Shaping a minibinder against a DUF6968 domain-containing protein

The surface that this binder covers on its target, a DUF6968 domain-containing protein, spans strands, helices and the loops beside them, mixing nonpolar side chains with charges of both signs. The binder is a 90-residue minibinder that meets it mainly with its own strands. All structures and outcomes here are computed, and none is confirmed by experiment.

Target sequence: MLIATRLITLIQNSNKIQVEVRLFAPIKEEADWICWYEIDWPSARRSSFAAGLDSMQAIYLAQQKIGIDIYMSNHHAKGSIYWQTPNSGYGFPVPKNGRVFLVGEDKIFDG

Starting binder: LRLLLFKILYKVIKKLLNTGETKLKFTFDGNDYQVRPDYVEEDPSYIFDISNITKGSGALFVDLEEDADDEEKFKEMIDQIADIVEEMQQ

Here is the predicted structure of the unmutated complex.
């Protein structure tokens, strides 16, 4: 079940494309919770999940994983993707060892 | 204890990368842990989902190094993961 979305703008061949980021309701497994997410890149949909010991932790870690997926993407490296304004960050948290890559508002606010 | 943790993580991470298993569990210093790998093809790198099941903490580790085949760089990654596990123990 889809529970949250964000639209990120990608500039490709001088065109603006909307990339949808989707977060799904966490699912209980035997030992932990799984929170799926999608990033609908035009080249290929990224689909993955984070695992947590409860549904709150799974959601939190999934958001961190979304954040680092975007920062590690070639689209970020080229400067061709942004959320609200270029170089303003994406409003997602990132793992602790990924914080060195943050830009804009992401550097100022624990996202 | 740190050397023991390093040896455990070395074997666990190596097995995850070599066998394609989706998760492995281990015990260290009275705590149960779980590790799940995730390979990001577009930016070839790994993200590891690390849980201390006993204390209820979770963290992600992003492997930012380009050359995972280098034994020295692999050991450096294991040391960084060990730092996370030690933080979760505290």
């Amino acid at each position: 079940m889809l529970i949250a979305t964000r639209l990120i703008t990608l500039i490709q061949n001088s065109n603006k494309i909307q990339v949808e980021v989707r977060l799904f309701a966490p699912i209980k497994e035997e030992a932990d919770w799984i929170c799926w997410y999608e990033i609908d890149w035009p080249s290929a949909r990224r689909s993955s999940f984070a695992a947590g010991l409860d549904s709150m932790q799974a959601i939190y870690l999934a958001q961190q994983k979304i954040g680092i997926d975007i920062y590690m993407s070639n689209h970020h490296a080229k400067g061709s993707i942004y959320w609200q304004t270029p170089n303003s960050g994406y409003g997602f948290p990132v793992p602790k060892n990924g914080r060195v890559f943050l830009v804009g508002e992401d550097k100022i606010f624990d996202g | 204890l740190r050397l023991l943790l390093f040896k455990i993580l070395y074997k666990v991470i190596k097995k995850l990368l070599n066998t394609g298993e989706t998760k492995l569990k281990f015990t260290f210093d009275g705590n149960d842990y779980q590790v799940r790998p995730d390979y990001v093809e577009e930016d070839p790198s790994y993200i590891f989902d690390i849980s201390n099941i006993t204390k209820g903490s979770g963290a992600l580790f992003v492997d930012l190094e380009e050359d995972a085949d280098d034994e020295e760089k692999f050991k450096e990654m294991i040391d960084q993961i060990a730092d996370i596990v030690e933080e979760m123990q505290q």

Substitutions are always in the binder. Each mutant is built on and compared with the baseline, the best design so far.

Is changing isoleucine 53 to valine, serine 57 to glycine and phenylalanine 61 to arginine affinity-enhancing, affinity-reducing or neutral?

Result: Strongly affinity-reducing, in the prediction. In the baseline, Phe61 rests against target Asn97, while the other two positions only graze target Leu53. The mutant cannot be placed reliably on the target, so no contacts explain the loss.

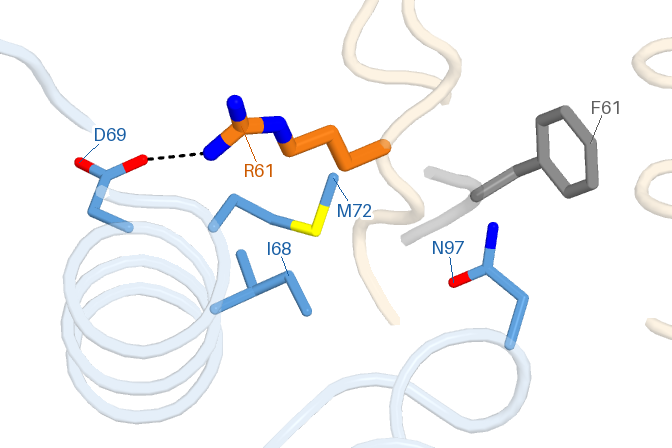
Phenylalanine 61 to arginine, with the old side chain gray, the new one orange, and target Ile68, Asp69, Met72 and Asn97 blue. Here and below, any dashes link polar atoms that lie close in one sampled model; the description keeps to bonds found in a majority of the models.

Does changing aspartate 49 to asparagine, serine 51 to isoleucine and phenylalanine 61 to tyrosine favour or disfavour binding?

Result: It greatly favours predicted binding, and all three substitutions enter the baseline. Binder Ser51 has no stable partner, whereas Ile51 lies against target Ala51, Gly52 and Leu53. Binder Asn49 keeps the hydrogen bond to the target's Ala51 backbone, and Tyr61 stays on target Asn97. Covering the nonpolar patch is the likeliest benefit, though it is not tested alone.

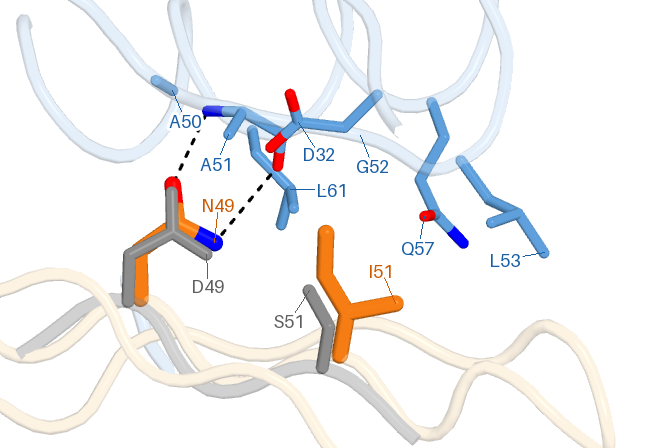
Aspartate 49 to asparagine and serine 51 to isoleucine, with target Ala51, Gly52 and Leu53.

Is changing glycine 56 to tryptophan, serine 57 to glutamine and alanine 59 to lysine harmful or helpful to the complex?

Result: Harmful, as modelled. Trp56 keeps the backbone hydrogen bond to target Gln57 and adds contact with target Leu53, while the other two positions remain peripheral. These contacts do not account for the decline.

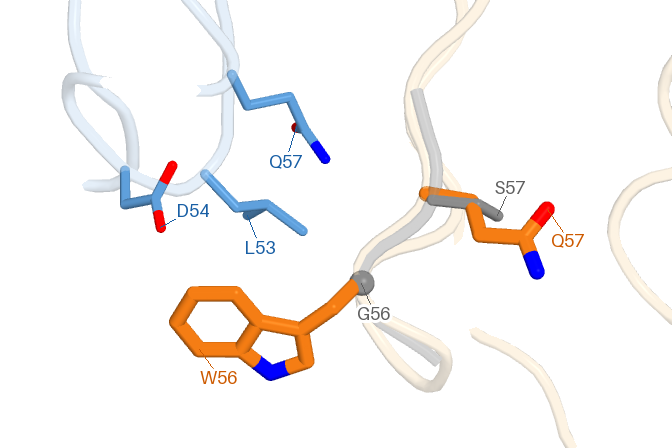
Glycine 56 to tryptophan and serine 57 to glutamine, with target Leu53, Asp54 and Gln57.

Is changing valine 40 to lysine, asparagine 49 to methionine and leucine 64 to isoleucine likely to hurt the interaction?

Result: Yes, it is predicted to hurt. Lys40 trades contact with target Arg46 for a salt bridge to target Asp69, and Ile64 stays on target Phe101. Met49, however, loses the hydrogen bond to target Ala51, and binder Ile51 slips off that same residue. Those losses may outweigh the new charge pair.

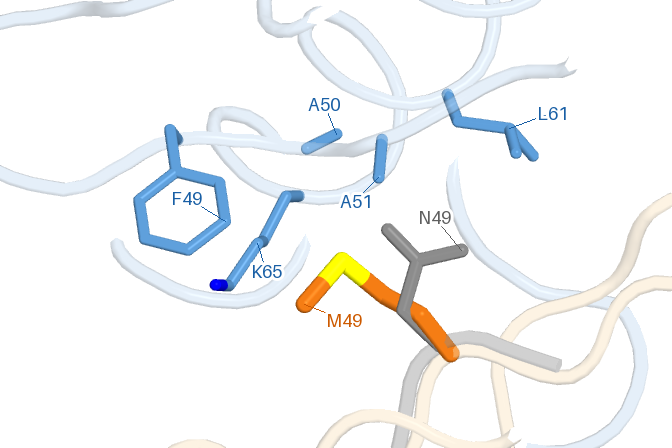
Asparagine 49 to methionine, with target Phe49, Ala50 and Ala51.

Should the mutant with isoleucine 47 to tryptophan, asparagine 49 to histidine and leucine 64 to methionine bind worse than the baseline?

Result: Yes, it is expected to bind far worse. Each new side chain touches more of the target, with Trp47 reaching beyond target Lys65 to Ile68 and Met72. Yet binder Asp38 loses its salt bridge to target Arg46 and its packing against target Lys65, suggesting that added bulk disturbs the neighbours.

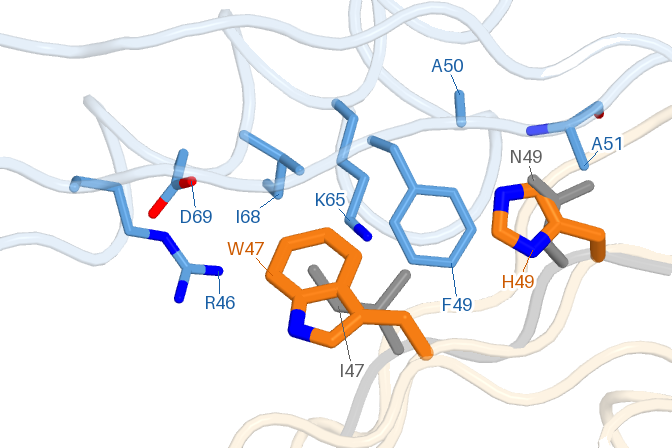
Isoleucine 47 to tryptophan and asparagine 49 to histidine, with target Arg46, Ala51, Lys65 and Ile68.

Does changing serine 45 to tyrosine, leucine 64 to tyrosine and aspartate 69 to lysine do anything to binding?

Result: Yes, it strengthens predicted binding, and this mutant becomes the baseline. Where Ser45 hardly reaches target Met72, Tyr45 leans on it and hydrogen-bonds to target Asp69. Tyr64 keeps target Phe101 and also meets Met72, while binder Asp43 gains hydrogen bonds to target Asn74. Binder position 69 has no lasting contact either way, so the tyrosines are the more plausible contributors.

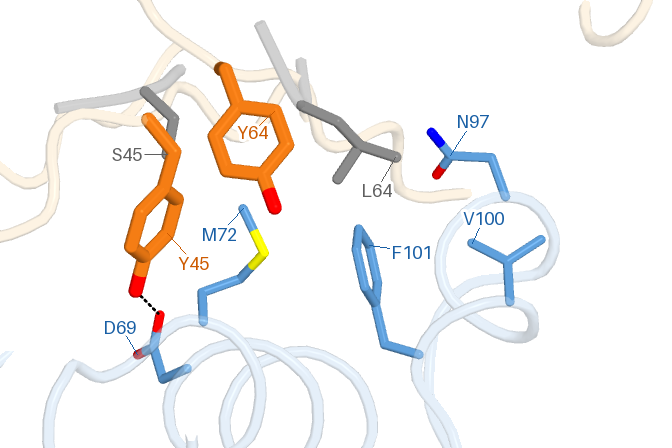
Leucine 64 to tyrosine and serine 45 to tyrosine, with target Asp69, Met72 and Phe101.

How does changing valine 40 to tryptophan, isoleucine 51 to alanine and glycine 58 to glutamine affect affinity?

Result: It sharply reduces predicted affinity. Alanine at binder position 51 loses the patch that isoleucine covers, and Asp38 loses its bridge to target Arg46. Trp40 now meets target Ser48, and Gln58 spreads over target Gly52, Leu53, Gln57 and Leu61, apparently without compensating.

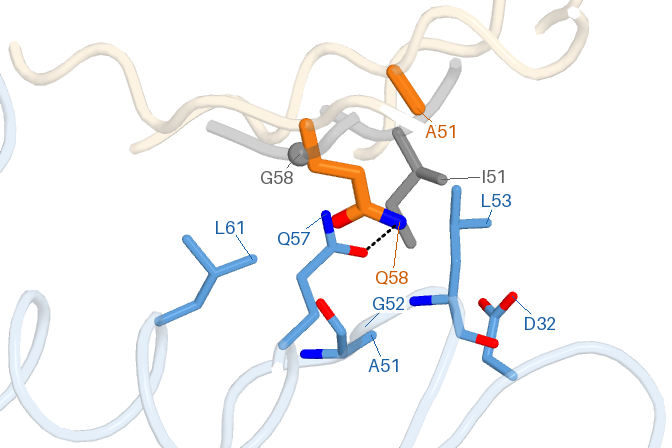
Glycine 58 to glutamine and isoleucine 51 to alanine, with target Gly52, Leu53 and Gln57.

Is binding favoured or disfavoured by changing glutamine 34 to tyrosine, aspartate 38 to tyrosine and tyrosine 61 to threonine?

Result: Disfavoured, in the prediction. Asp38 pairs with target Arg46 and Lys65 and hydrogen-bonds to target Ser48, whereas Tyr38 offers only packing against target Phe49 and Lys65. Removing a negative charge between two positive ones is a likely cost. Tyr34 retains the hydrogen bond to target Asp32, but Thr61 nearly loses target Asn97.

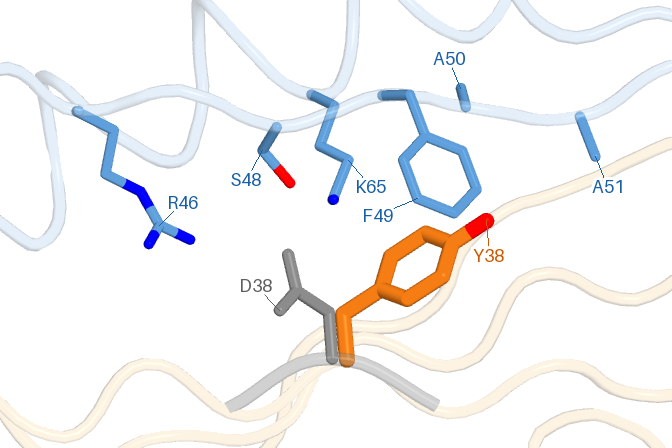
Aspartate 38 to tyrosine, with target Arg46, Ser48, Phe49 and Lys65.

Does changing tyrosine 39 to tryptophan, isoleucine 51 to leucine and leucine 60 to phenylalanine help or harm the complex?

Result: It harms the modelled complex. Trp39 remains marginal, and Leu51 covers the same patch as isoleucine. Phe60 adds target Ile68 to leucine's contacts, but along the same strand Tyr61 and Val62 lose contacts with target Asn97, and Tyr64 leaves target Phe101. The larger ring may displace that strand.

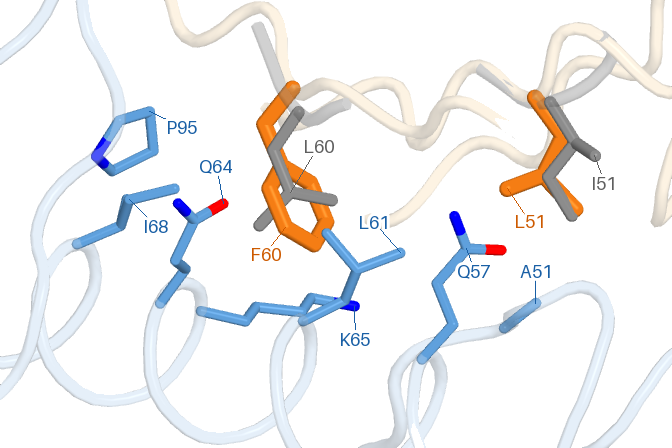
Leucine 60 to phenylalanine and isoleucine 51 to leucine, with target Ala51, Leu61, Ile68 and Pro95.

Would changing tyrosine 45 to serine, isoleucine 51 to alanine and valine 62 to proline hurt the interaction?

Result: Yes, severely, according to the prediction. No dependable bound arrangement emerges, so the new contacts are unknown. The old side chains cover target Met72, Leu53 and Ile68, and giving up several supports together is plausibly too much.

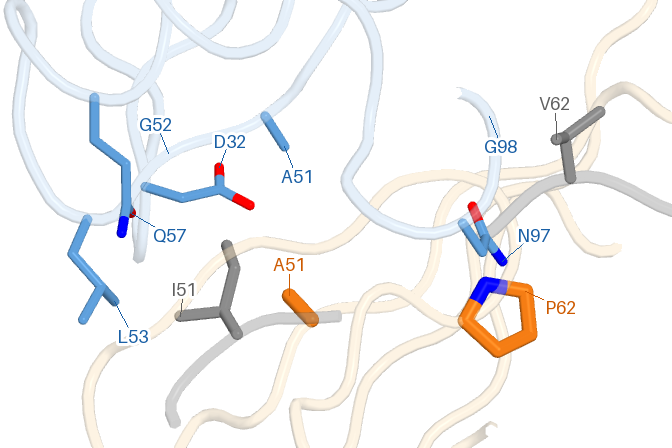
Isoleucine 51 to alanine and valine 62 to proline, with target Ala51, Leu53 and Asn97.

Should the mutant with lysine 25 to arginine, glutamate 42 to arginine and isoleucine 51 to valine bind worse than the baseline?

Result: Yes, weaker binding is expected. Binder positions 25 and 42 have little contact before or after. Val51, one carbon smaller than isoleucine, keeps target Leu53 but misses target Ala51 and Gly52, which may explain the decline.

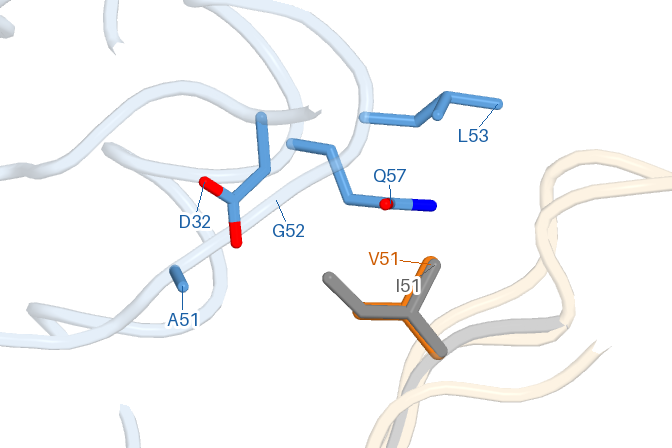
Isoleucine 51 to valine, with target Ala51, Gly52 and Leu53.

Does changing glutamate 42 to methionine, isoleucine 51 to tyrosine and tyrosine 61 to valine alter binding at all?

Result: Yes, it greatly weakens computed binding. Tyr51 still covers the patch and adds a hydrogen bond to target Asp32, Met42 stays peripheral, and Val61 scarcely reaches target Asn97. Losing the ring at binder position 61 or fitting one poorly at 51 may matter, but the contacts leave the size of the drop unexplained.

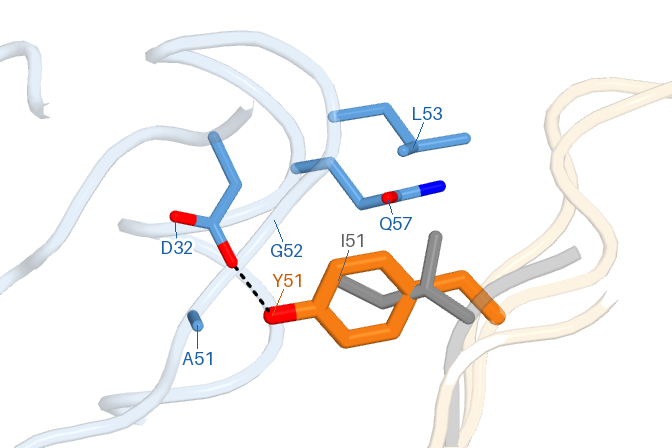
Isoleucine 51 to tyrosine, with target Asp32, Ala51 and Leu53.

Is changing serine 57 to valine and valine 62 to proline affinity-enhancing, affinity-reducing or neutral?

Result: Affinity-reducing, as predicted. Binder position 57 still only brushes the target. Pro62 keeps target Ile68 and a backbone hydrogen bond to target Asn97, but shifts its packing from target Met72 to Pro95 and Asn97. Proline generally suits strands poorly, which could contribute.

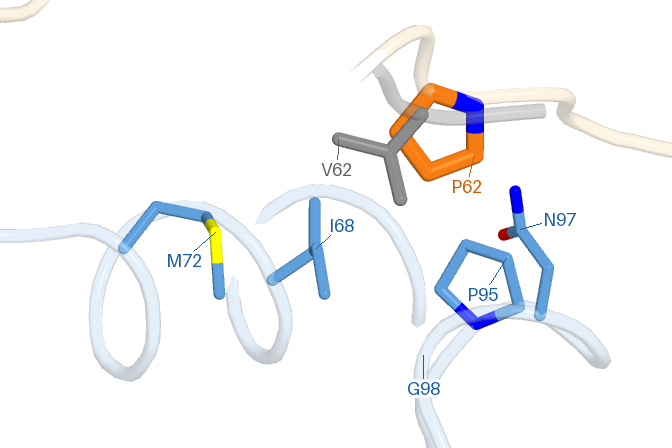
Valine 62 to proline, with target Ile68, Met72, Pro95 and Asn97.

Does changing valine 62 to serine and aspartate 63 to valine favour or disfavour binding?

Result: It favours predicted binding, and both substitutions join the baseline. Ser62 retains target Met72 and the backbone bond to target Asn97, while binder Ile47 takes over contact with target Ile68. Val63 just brushes Met72, where aspartate has no regular partner. Binder Glu42 and Tyr45 gain hydrogen bonds to target Asn74 and Asp69, respectively, so the benefit may come from a small resettling of the interface.

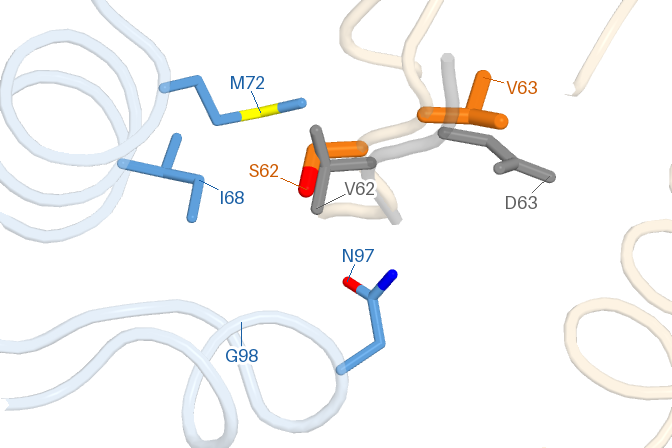
Valine 62 to serine and aspartate 63 to valine, with target Ile68, Met72 and Asn97.

Is changing isoleucine 47 to tryptophan, tyrosine 61 to arginine and tyrosine 64 to phenylalanine harmful or helpful?

Result: Very harmful to the modelled complex. Baseline Tyr64 hydrogen-bonds to the target's Met72 backbone and sits against Met72 and Phe101, but Phe64 holds none of these contacts, suggesting that the hydroxyl anchors the ring. Trp47 and Arg61 keep their predecessors' partners, yet Trp47 again coincides with binder Asp38 losing its bridge to target Arg46.

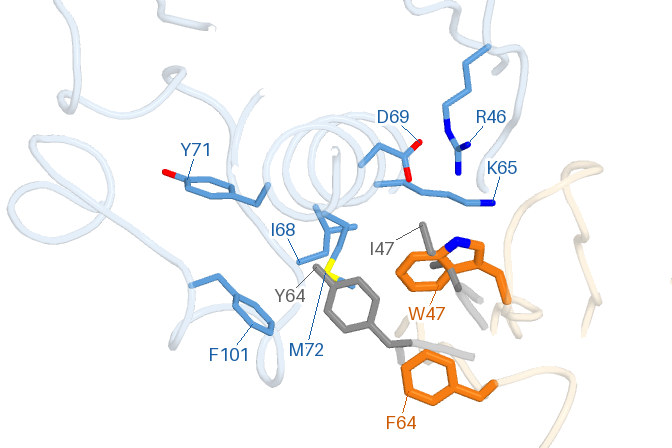
Isoleucine 47 to tryptophan and tyrosine 64 to phenylalanine, with target Lys65, Ile68, Met72 and Phe101.

Is changing isoleucine 47 to lysine and glutamate 87 to aspartate likely to hurt the interaction?

Result: Yes, the predicted damage is large. Lys47 gains a salt bridge to target Asp69, but leaves target Ile68 and brings its positive charge near target Arg46. The shorter Asp87 loses the salt bridge to target Lys96. Both repulsion and lost reach may contribute.

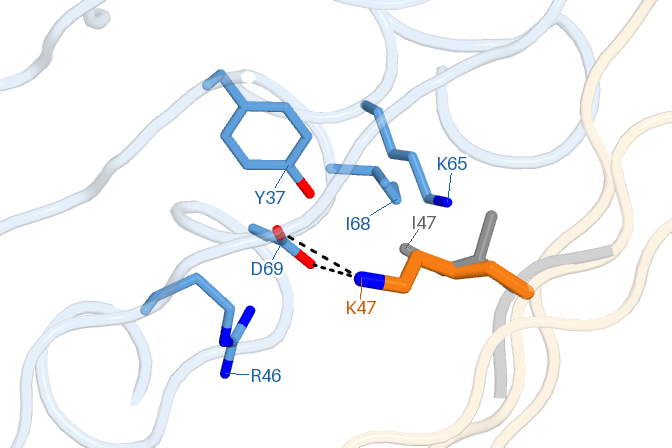
Isoleucine 47 to lysine, with target Arg46, Lys65, Ile68 and Asp69.

The best design overall carries Tyr45, Asn49, Ile51, Tyr61, Ser62, Val63, Tyr64 and Lys69, and is predicted to bind far better than the starting binder.

Final binder: LRLLLFKILYKVIKKLLNTGETKLKFTFDGNDYQVRPDYVEEDPYYIFNIINITKGSGALYSVYEEDAKDEEKFKEMIDQIADIVEEMQQ

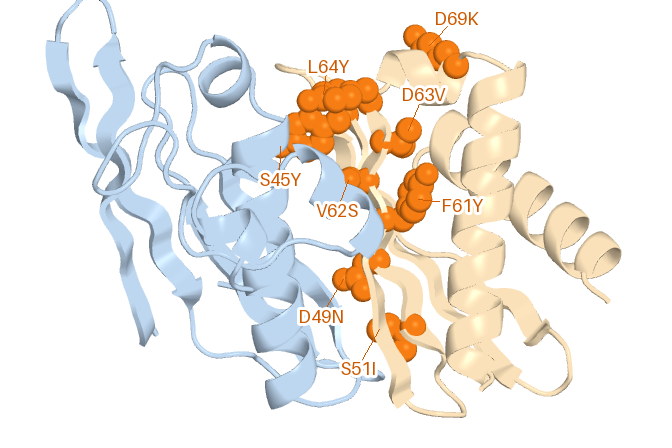
The whole final complex, with the target pale blue, the binder pale orange and side chains that differ from the start as orange spheres.

Because the substitutions come in groups, preferences at single positions are inferences. The predictions favour medium-sized aliphatic side chains at the core of the interface: binder Ile51 on target Ala51, Gly52 and Leu53, Ile47 on target Lys65 and Ile68, and Leu60 among target Leu61, Gln64, Lys65 and Pro95. They favour tyrosines, able both to pack and to hydrogen-bond, at binder positions 45 and 64 around target Met72, and an aromatic ring at 61 against target Asn97.

Among polar contacts, the favoured designs keep binder Asp38 between target Arg46 and Lys65, Arg36 paired with target Asp32, and Glu87 with target Lys96. They also keep hydrogen bonds from binder position 49 to the target's Ala51 backbone and from the backbone at 62 to target Asn97. The predictions argue against shrinking or enlarging binder Ile51, adding bulk at 47 or 60, placing positive charge at 47, removing the charge at 38, or putting proline at 62.